Reading the interface of a minibinder for a HicA toxin

A lone strand tyrosine stands out among the valines and charged side chains of this site on a type II toxin-antitoxin system HicA family toxin from Halovivax. The starting binder is a helical minibinder of 93 residues. All structures and binding effects here are model predictions, and experiments might show otherwise.

Target sequence: MSRRTYSGDDVMRVLVNSGPFYVDRVNGDHFILRWEPPADHDSDARTVPVPRHDELSTGTLRKVGSQAGMKDFQLFLDWLDRNL

Starting binder: DEDDEGATPDELAERIARVVGRFRALAEERARRNGAGEPLADPSNDPEARRNAREHASQVPKEIEDIRSGKISAAEARRKLAAYRRILERLEQ

Structure prediction before any mutation:
């Protein structure tokens, strides 16, 4: 099983194009992605800072997946791979 | 002519608002397609996630205001606008 690297650009694009997030703004070296729940949804809004680096560390990818609400890190990576 | 080098603070703010508006339009379209009501894990027991959500709450109106008032320099506003345009281009591929 090959190890894949992910850029912040790739992660941002998948979260926005294949996920429920939008680009709120750029803040320094980060994309700031947001999701706002529907009015009748009983959950908090999510903000996911994604570094704009060419290769994100595994620790950063774990944090991004967790903040995006993806429950399992390997499932998050599989989802990224399917939607790149 | 949309030369950002000569743009006033008001023009830069307006151009940023236009690109951000397109981000939200794209997100609304994708949300309809993807079923935006998908349940997400609650980050309430993650202090850093809660801090990130609060610290990075949508601040586009303040960003616009800060550009118009000069709190964000014209040079920084031009850099942001360039970044926003590249993001939009990337999303539309």
């Amino acid at each position: 099983m090959s190890r894949r690297t992910y850029s912040g650009d790739d992660v941002m694009r998948v979260l926005v194009n294949s996920g429920p997030f939008y680009v709120d703004r750029v803040n320094g070296d980060h994309f700031i992605l947001r999701w706002e729940p529907p009015a009748d949804h009983d959950s908090d809004a999510r903000t996911v800072p994604v570094p704009r680096h060419d290769e994100l560390s595994t620790g950063t990818l774990r944090k991004v997946g967790s903040q995006a609400g993806m429950k399992d890190f390997q499932l998050f990576l599989d989802w990224l791979d399917r939607n790149l | 002519d949309e030369d950002d080098e000569g743009a006033t603070p008001d023009e830069l703010a307006e151009r940023i608002a236009r690109v951000v508006g397109r981000f939200r339009a794209l997100a609304e379209e994708r949300a309809r397609r993807n079923g935006a009501g998908e349940p997400l894990a609650d980050p309430s027991n993650d202090p850093e996630a809660r801090r990130n959500a609060r610290e990075h709450a949508s601040q586009v109106p303040k960003e616009i205001e800060d550009i118009r008032s000069g709190k964000i320099s014209a040079a920084e506003a031009r850099r942001k606008l360039a970044a926003y345009r590249r993001i939009l281009e990337r999303l539309e591929q």

Each variant is made from, and compared with, the current lead, initially the starting binder. Substituted residues belong to the binder, and the partners they touch belong to the target.

What happens to binding in the R33Y, S58K variant? R33 has no steady partner, while loop residue S58 hydrogen-bonds to target D24 and rests against R34.

Prediction: It likely goes down. No reliable binding arrangement emerges. Lysine may be too long to replace serine's hydrogen bond, though R33Y could also contribute.

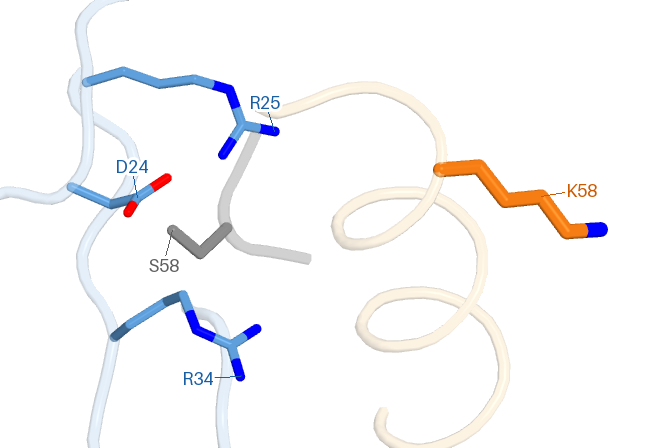
S58K is shown with the old side chain gray, the new one orange, and target D24, R25 and R34 blue. Throughout, dashed lines are the polar contacts of just the one model drawn; the discussion ignores those that don't recur across predictions.

What is the expected binding outcome of R30V with Y84L? In helix 1, R30 hydrogen-bonds to target N17. In helix 4, Y84 lies against R25 and V26 and bonds to the V26 backbone.

Prediction: Probably diminished binding. The binder's placement becomes uncertain, perhaps because neither replacement side chain can form hydrogen bonds.

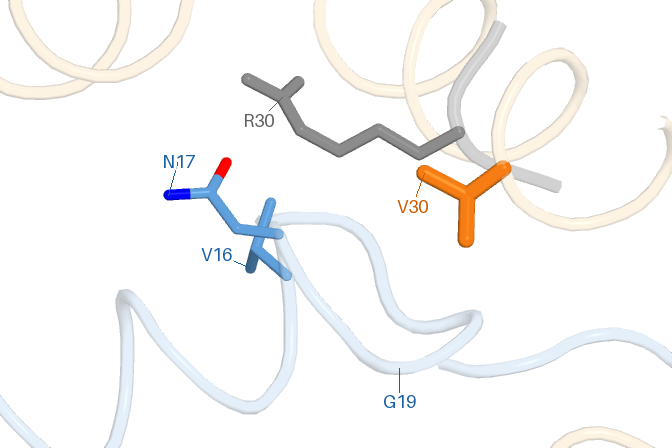
R30V appears beside target V16, N17 and G19.

Suppose N52G is introduced in helix 2, where asparagine grazes target T47 and Q67. What happens to binding?

Prediction: Probably little change at all. Glycine still brushes T47, suggesting that the asparagine side chain adds little.

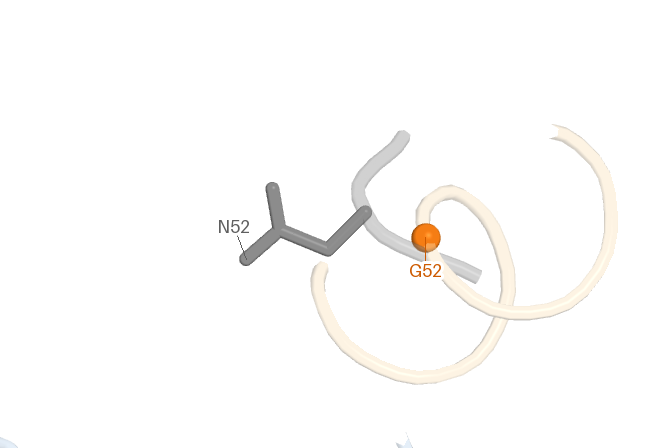
N52G is shown with no target residue close enough to draw.

Is the V60A, A83L variant expected to bind more strongly than the current lead, or more weakly? V60 in helix 3 presses against target D24, while A83 in helix 4 just reaches V26 and R52.

Prediction: More strongly, and it becomes the current lead. A60 eases away from D24, and L83 settles against V26 and R52. Leucine plausibly fills a gap while alanine removes nonpolar bulk beside a charge, but their effects are not separated.

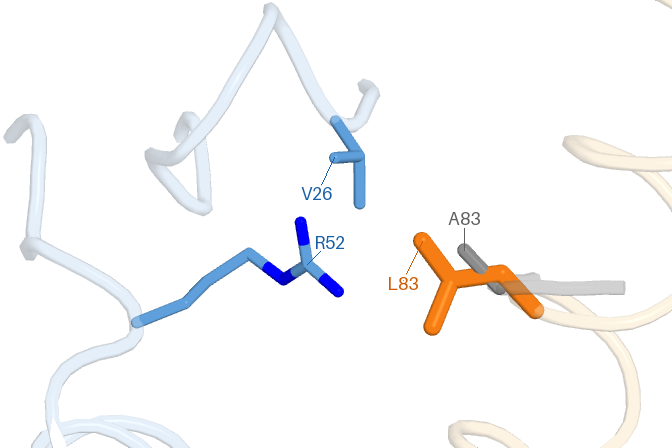
A83L is shown with target V26 and R52.

What happens to binding with E48H and E63D? E48 in helix 2 has no steady partner, and E63 in helix 3 skims target R25 and V26.

Prediction: It likely drops sharply. No dependable complex is modelled, a loss these faint contacts do not explain.

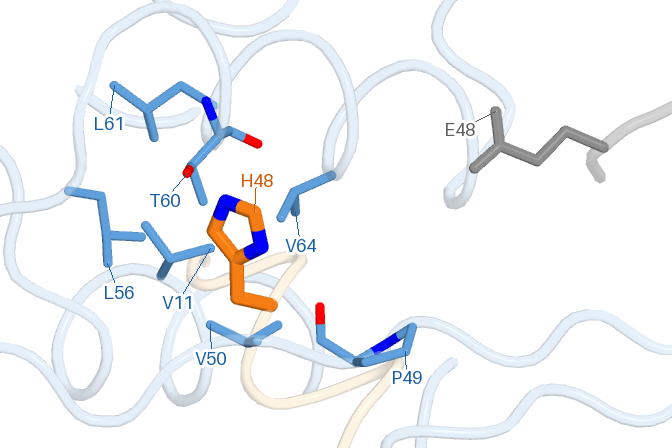
E48H appears with target residues including P49, V50 and T60.

What is the expected outcome of R30L alone, replacing the arginine that lies against target N17?

Prediction: Probably greatly diminished binding. The binder cannot be placed with confidence, suggesting that leucine lacks the reach or polarity needed opposite asparagine.

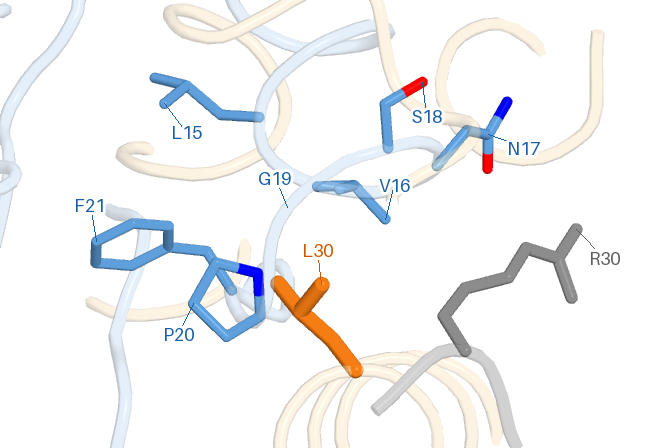
R30L is shown near target V16, N17 and S18.

Suppose E38M and Q59H are introduced. Loop residue E38 hydrogen-bonds to target H41, while Q59 in helix 3 touches R25 and bonds through its backbone to D24. How does binding respond?

Prediction: Probably little change, so neither is kept. M38 nestles among target L15, P20, A68, M70 and W79, while H59 keeps only the R25 contact. New nonpolar packing may merely offset the lost hydrogen bonds.

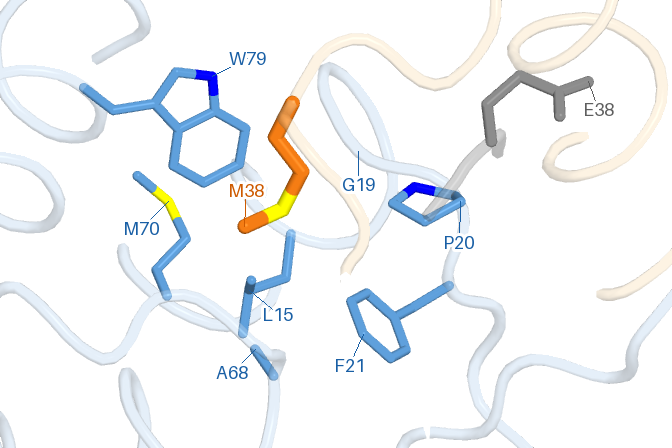
E38M appears among target L15, P20, A68, M70 and W79.

Is D46E expected to give a stronger binder or a weaker one? This loop aspartate hydrogen-bonds to target S66.

Prediction: Neither; it likely binds about equally. E46 forms a salt bridge with target R46, while binder P43 loses its contact there, apparently an even trade.

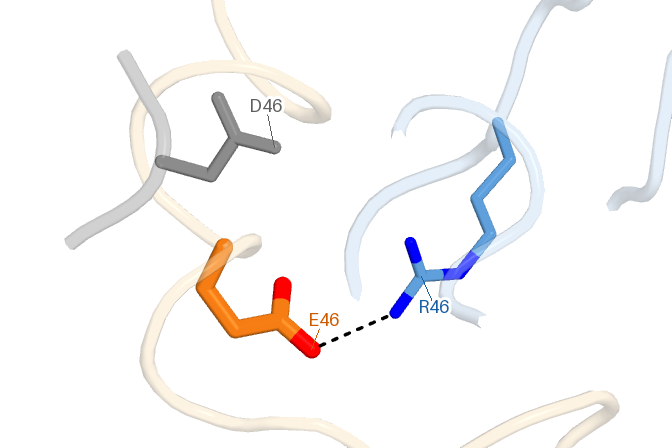
D46E is shown beside target R46.

What happens to binding in the L40F, A60S variant? Loop residue L40 leans on target M70, and A60 grazes D24.

Prediction: It likely stays put, as does the current lead. F40 spreads over target P20, F21, A68, M70 and W79, and S60 hydrogen-bonds to D24. The contacts leave the lack of gain unexplained.

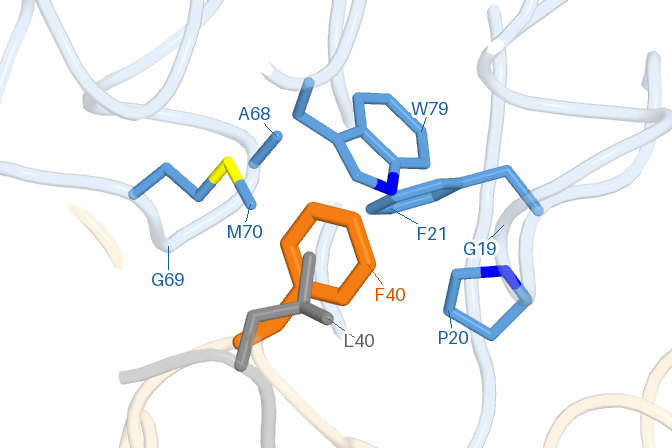
L40F appears among target P20, F21, A68, M70 and W79.

What is the expected outcome of R24I? This helix 1 arginine lies against target Y22, hydrogen-bonds to it and forms a salt bridge with E36.

Prediction: Probably much weaker binding. No convincing arrangement remains, plausibly because isoleucine supplies neither polar interaction.

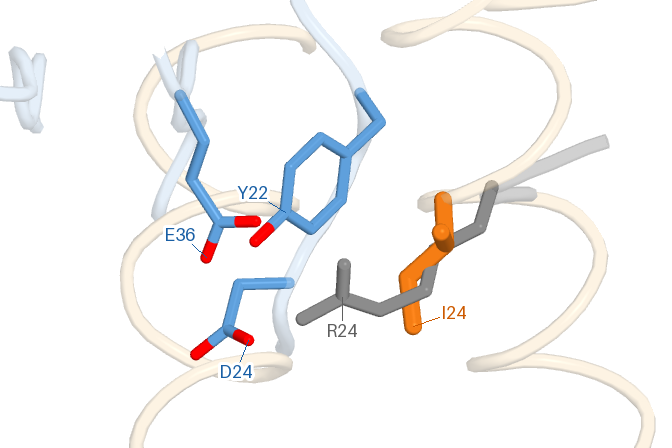
R24I is shown with target Y22, D24 and E36.

Suppose A27I and D42N are introduced. A27 in helix 1 sits against target Y22, while the binder's loop residue D42 has no steady partner. What happens to binding?

Prediction: It probably weakens severely. The docking becomes uncertain. Branched isoleucine may crowd the tyrosine, although D42N could also disturb the loop.

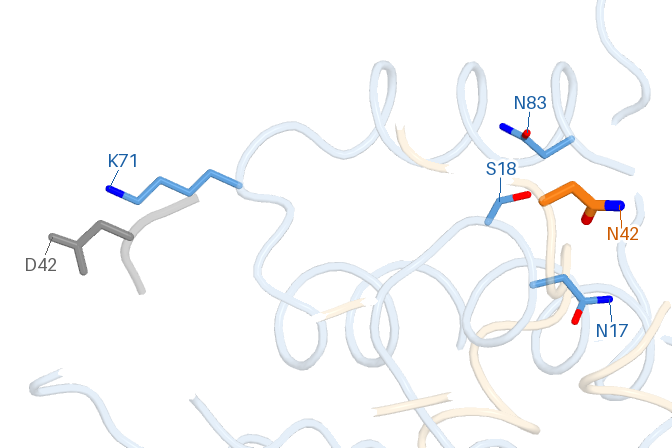
D42N appears with target N17, S18, K71 and N83.

Is V20F expected to give a stronger binder or a weaker one? This helix 1 valine only brushes target D24.

Prediction: Likely a stronger binder, and it becomes the current lead. F20 lies against target R25, although binder Q59 loses its backbone bond to D24. The ring probably reaches an arginine surface that valine cannot.

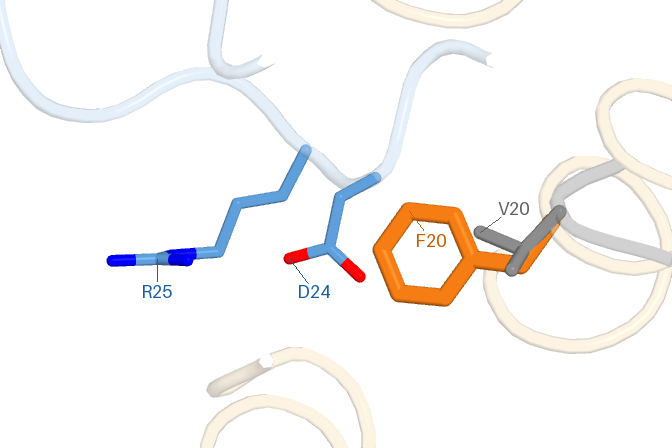
V20F is shown beside target D24 and R25.

What happens to binding with F20V and R24H? Binder F20 contacts target R25, and binder R24 engages Y22 and E36.

Prediction: It likely falls steeply. No trustworthy complex emerges. Since the previous lead docks with V20, the evidence points to R24H: shorter, mostly neutral histidine presumably cannot bridge Y22 and E36.

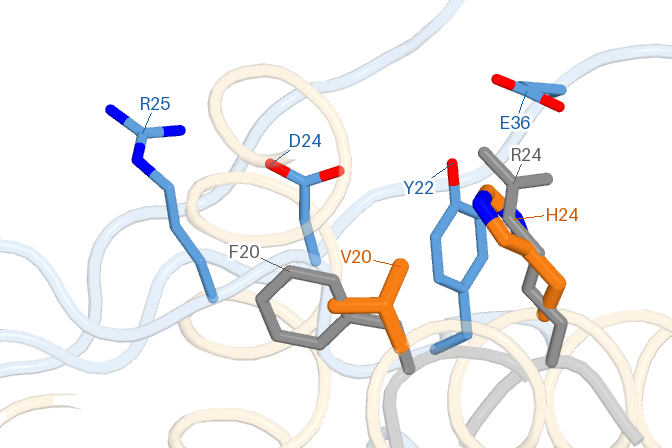
R24H and F20V appear with target Y22, D24, R25 and E36.

What is the expected outcome of the loop substitutions L40M and H56T? L40 touches target A68, G69 and M70. H56 rests on T47 and makes backbone hydrogen bonds to R34 and T47.

Prediction: Probably improved binding, and both are carried forward. M40 contacts A68, M70 and W79, while T56 retains only the R34 bond. Flexible methionine may fit this nonpolar patch well, though either substitution could supply the gain.

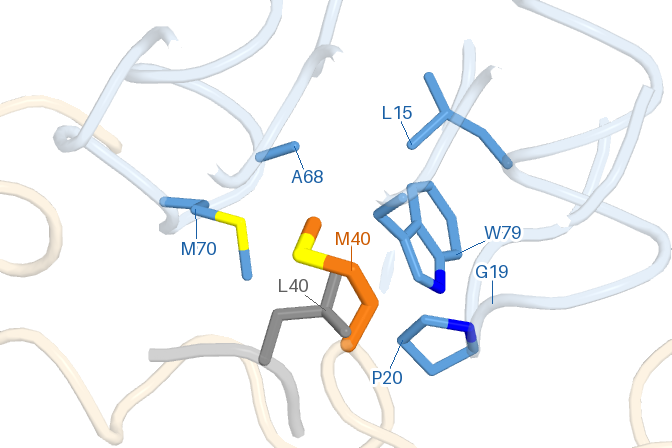
L40M is shown near target A68, M70 and W79.

Suppose F20K and I87L are introduced, where F20 meets target R25 and I87 in helix 4 meets F31. How does binding respond?

Prediction: It probably weakens. L87 still touches F31, but K20 trades R25 packing for a bond to the D24 backbone. Binder L83 also loses target R52, and binder R90 loses D10. Lysine may be unwelcome beside a positive arginine, though I87L may share responsibility.

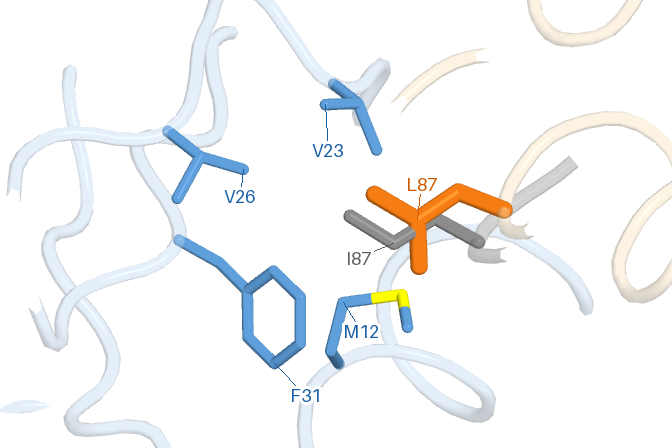
I87L appears among target M12, V23, V26 and F31.

Is E48K, at a helix 2 position without a steady partner, expected to strengthen binding or weaken it?

Prediction: Neither; binding is likely equivalent. Lysine also finds no lasting contact. This tolerance casts suspicion on E63D in the earlier pair, although histidine at 48 may behave differently.

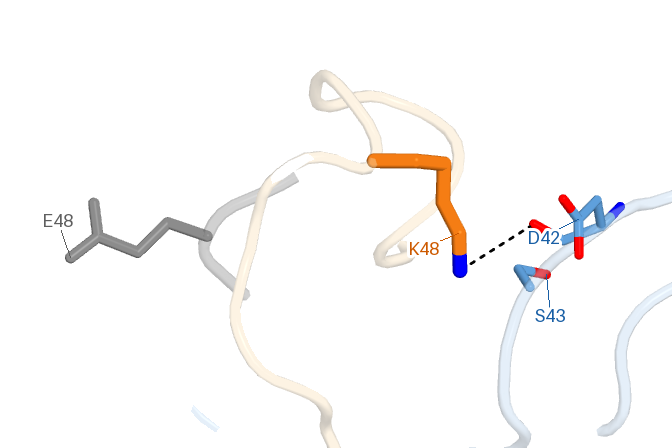
E48K is shown with target D42 and S43.

What happens to binding with R30E and E55F? R30 hydrogen-bonds to target N17, while loop residue E55 forms a salt bridge with R34 and touches T47.

Prediction: It likely drops a long way. The binder has no reliable placement. Losing R30 fits the R30L result, and removing the salt bridge may add to the damage.

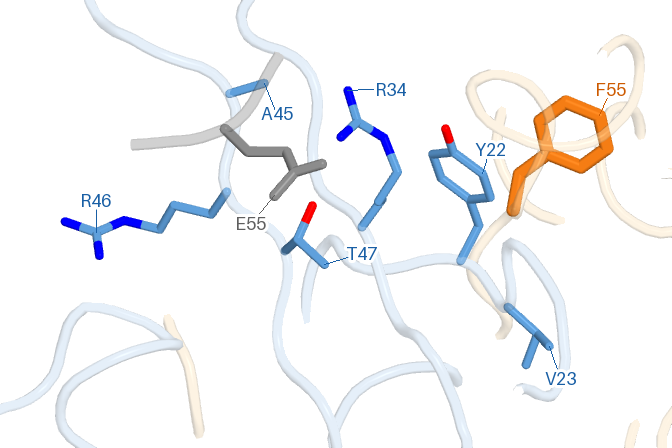
E55F appears near target R34, R46 and T47.

What is the expected outcome of F23L with A27E? In helix 1, F23 rests against target V23 and A27 against Y22.

Prediction: Probably diminished binding. Both contacts persist, but binder R24 loses its hydrogen bond to Y22, and binder P43 leaves P20 and F21. Glutamate may disturb the fit around the tyrosine, though the smaller leucine could also matter.

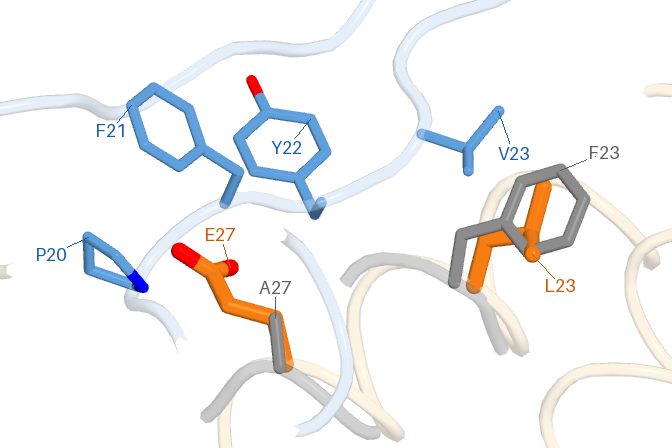
A27E and F23L are shown with target P20, F21, Y22 and V23.

Suppose D46Q and Y84V are introduced. D46 now touches target G69 and K71, Y84 touches R25 and V26, and each hydrogen-bonds to the target backbone. What happens to binding?

Prediction: It probably weakens. The binder shifts, Q46 moves to target R46, and V84 keeps only V26 packing. Losing both backbone bonds is a plausible cause.

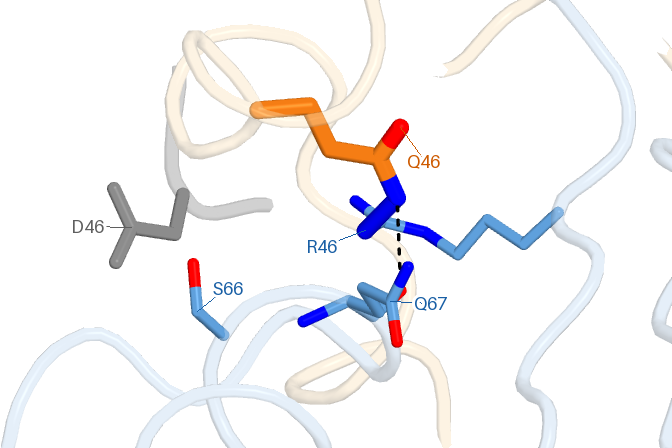
D46Q appears with target R46, S66 and Q67.

The best design overall carries V20F, L40M, H56T, V60A and A83L, and is predicted to bind far better than the starting binder, with a confidently modelled interface.

Final binder: DEDDEGATPDELAERIARVFGRFRALAEERARRNGAGEPMADPSNDPEARRNARETASQAPKEIEDIRSGKISAAEARRKLALYRRILERLEQ

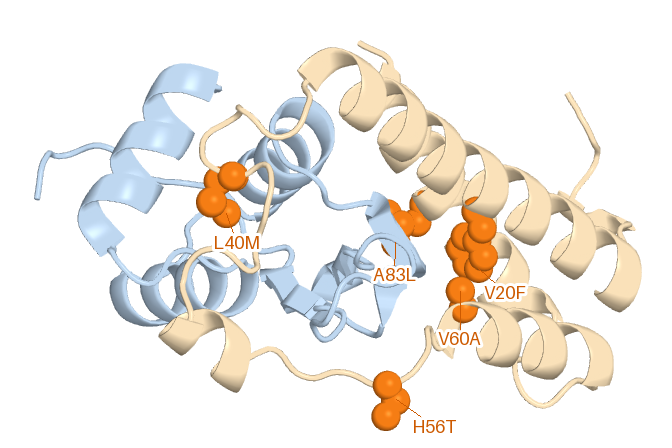
The whole complex shows the target in pale blue, the binder in pale orange and the substituted side chains as orange spheres.

For this target, the predictions most clearly favor arginines at binder positions 24 and 30, facing target Y22 and E36 in one case and N17 in the other, and an aromatic ring at 20 against R25. Paired substitutions lend less certain support to leucine at 83 against V26 and R52, methionine at 40 near W79, threonine at 56 and alanine at 60. With the same caution, they favor keeping aromatic F23, small A27, acidic E55 and the hydrogen-bonding side chains of S58 and Y84.

The predictions argue against making these polar anchors hydrophobic, adding bulk beside target Y22 or placing positive charge beside target R25. Binder position 52 appears to need little from its side chain, and extra nonpolar contacts from the loop around 38 and 40 do not guarantee better predicted binding.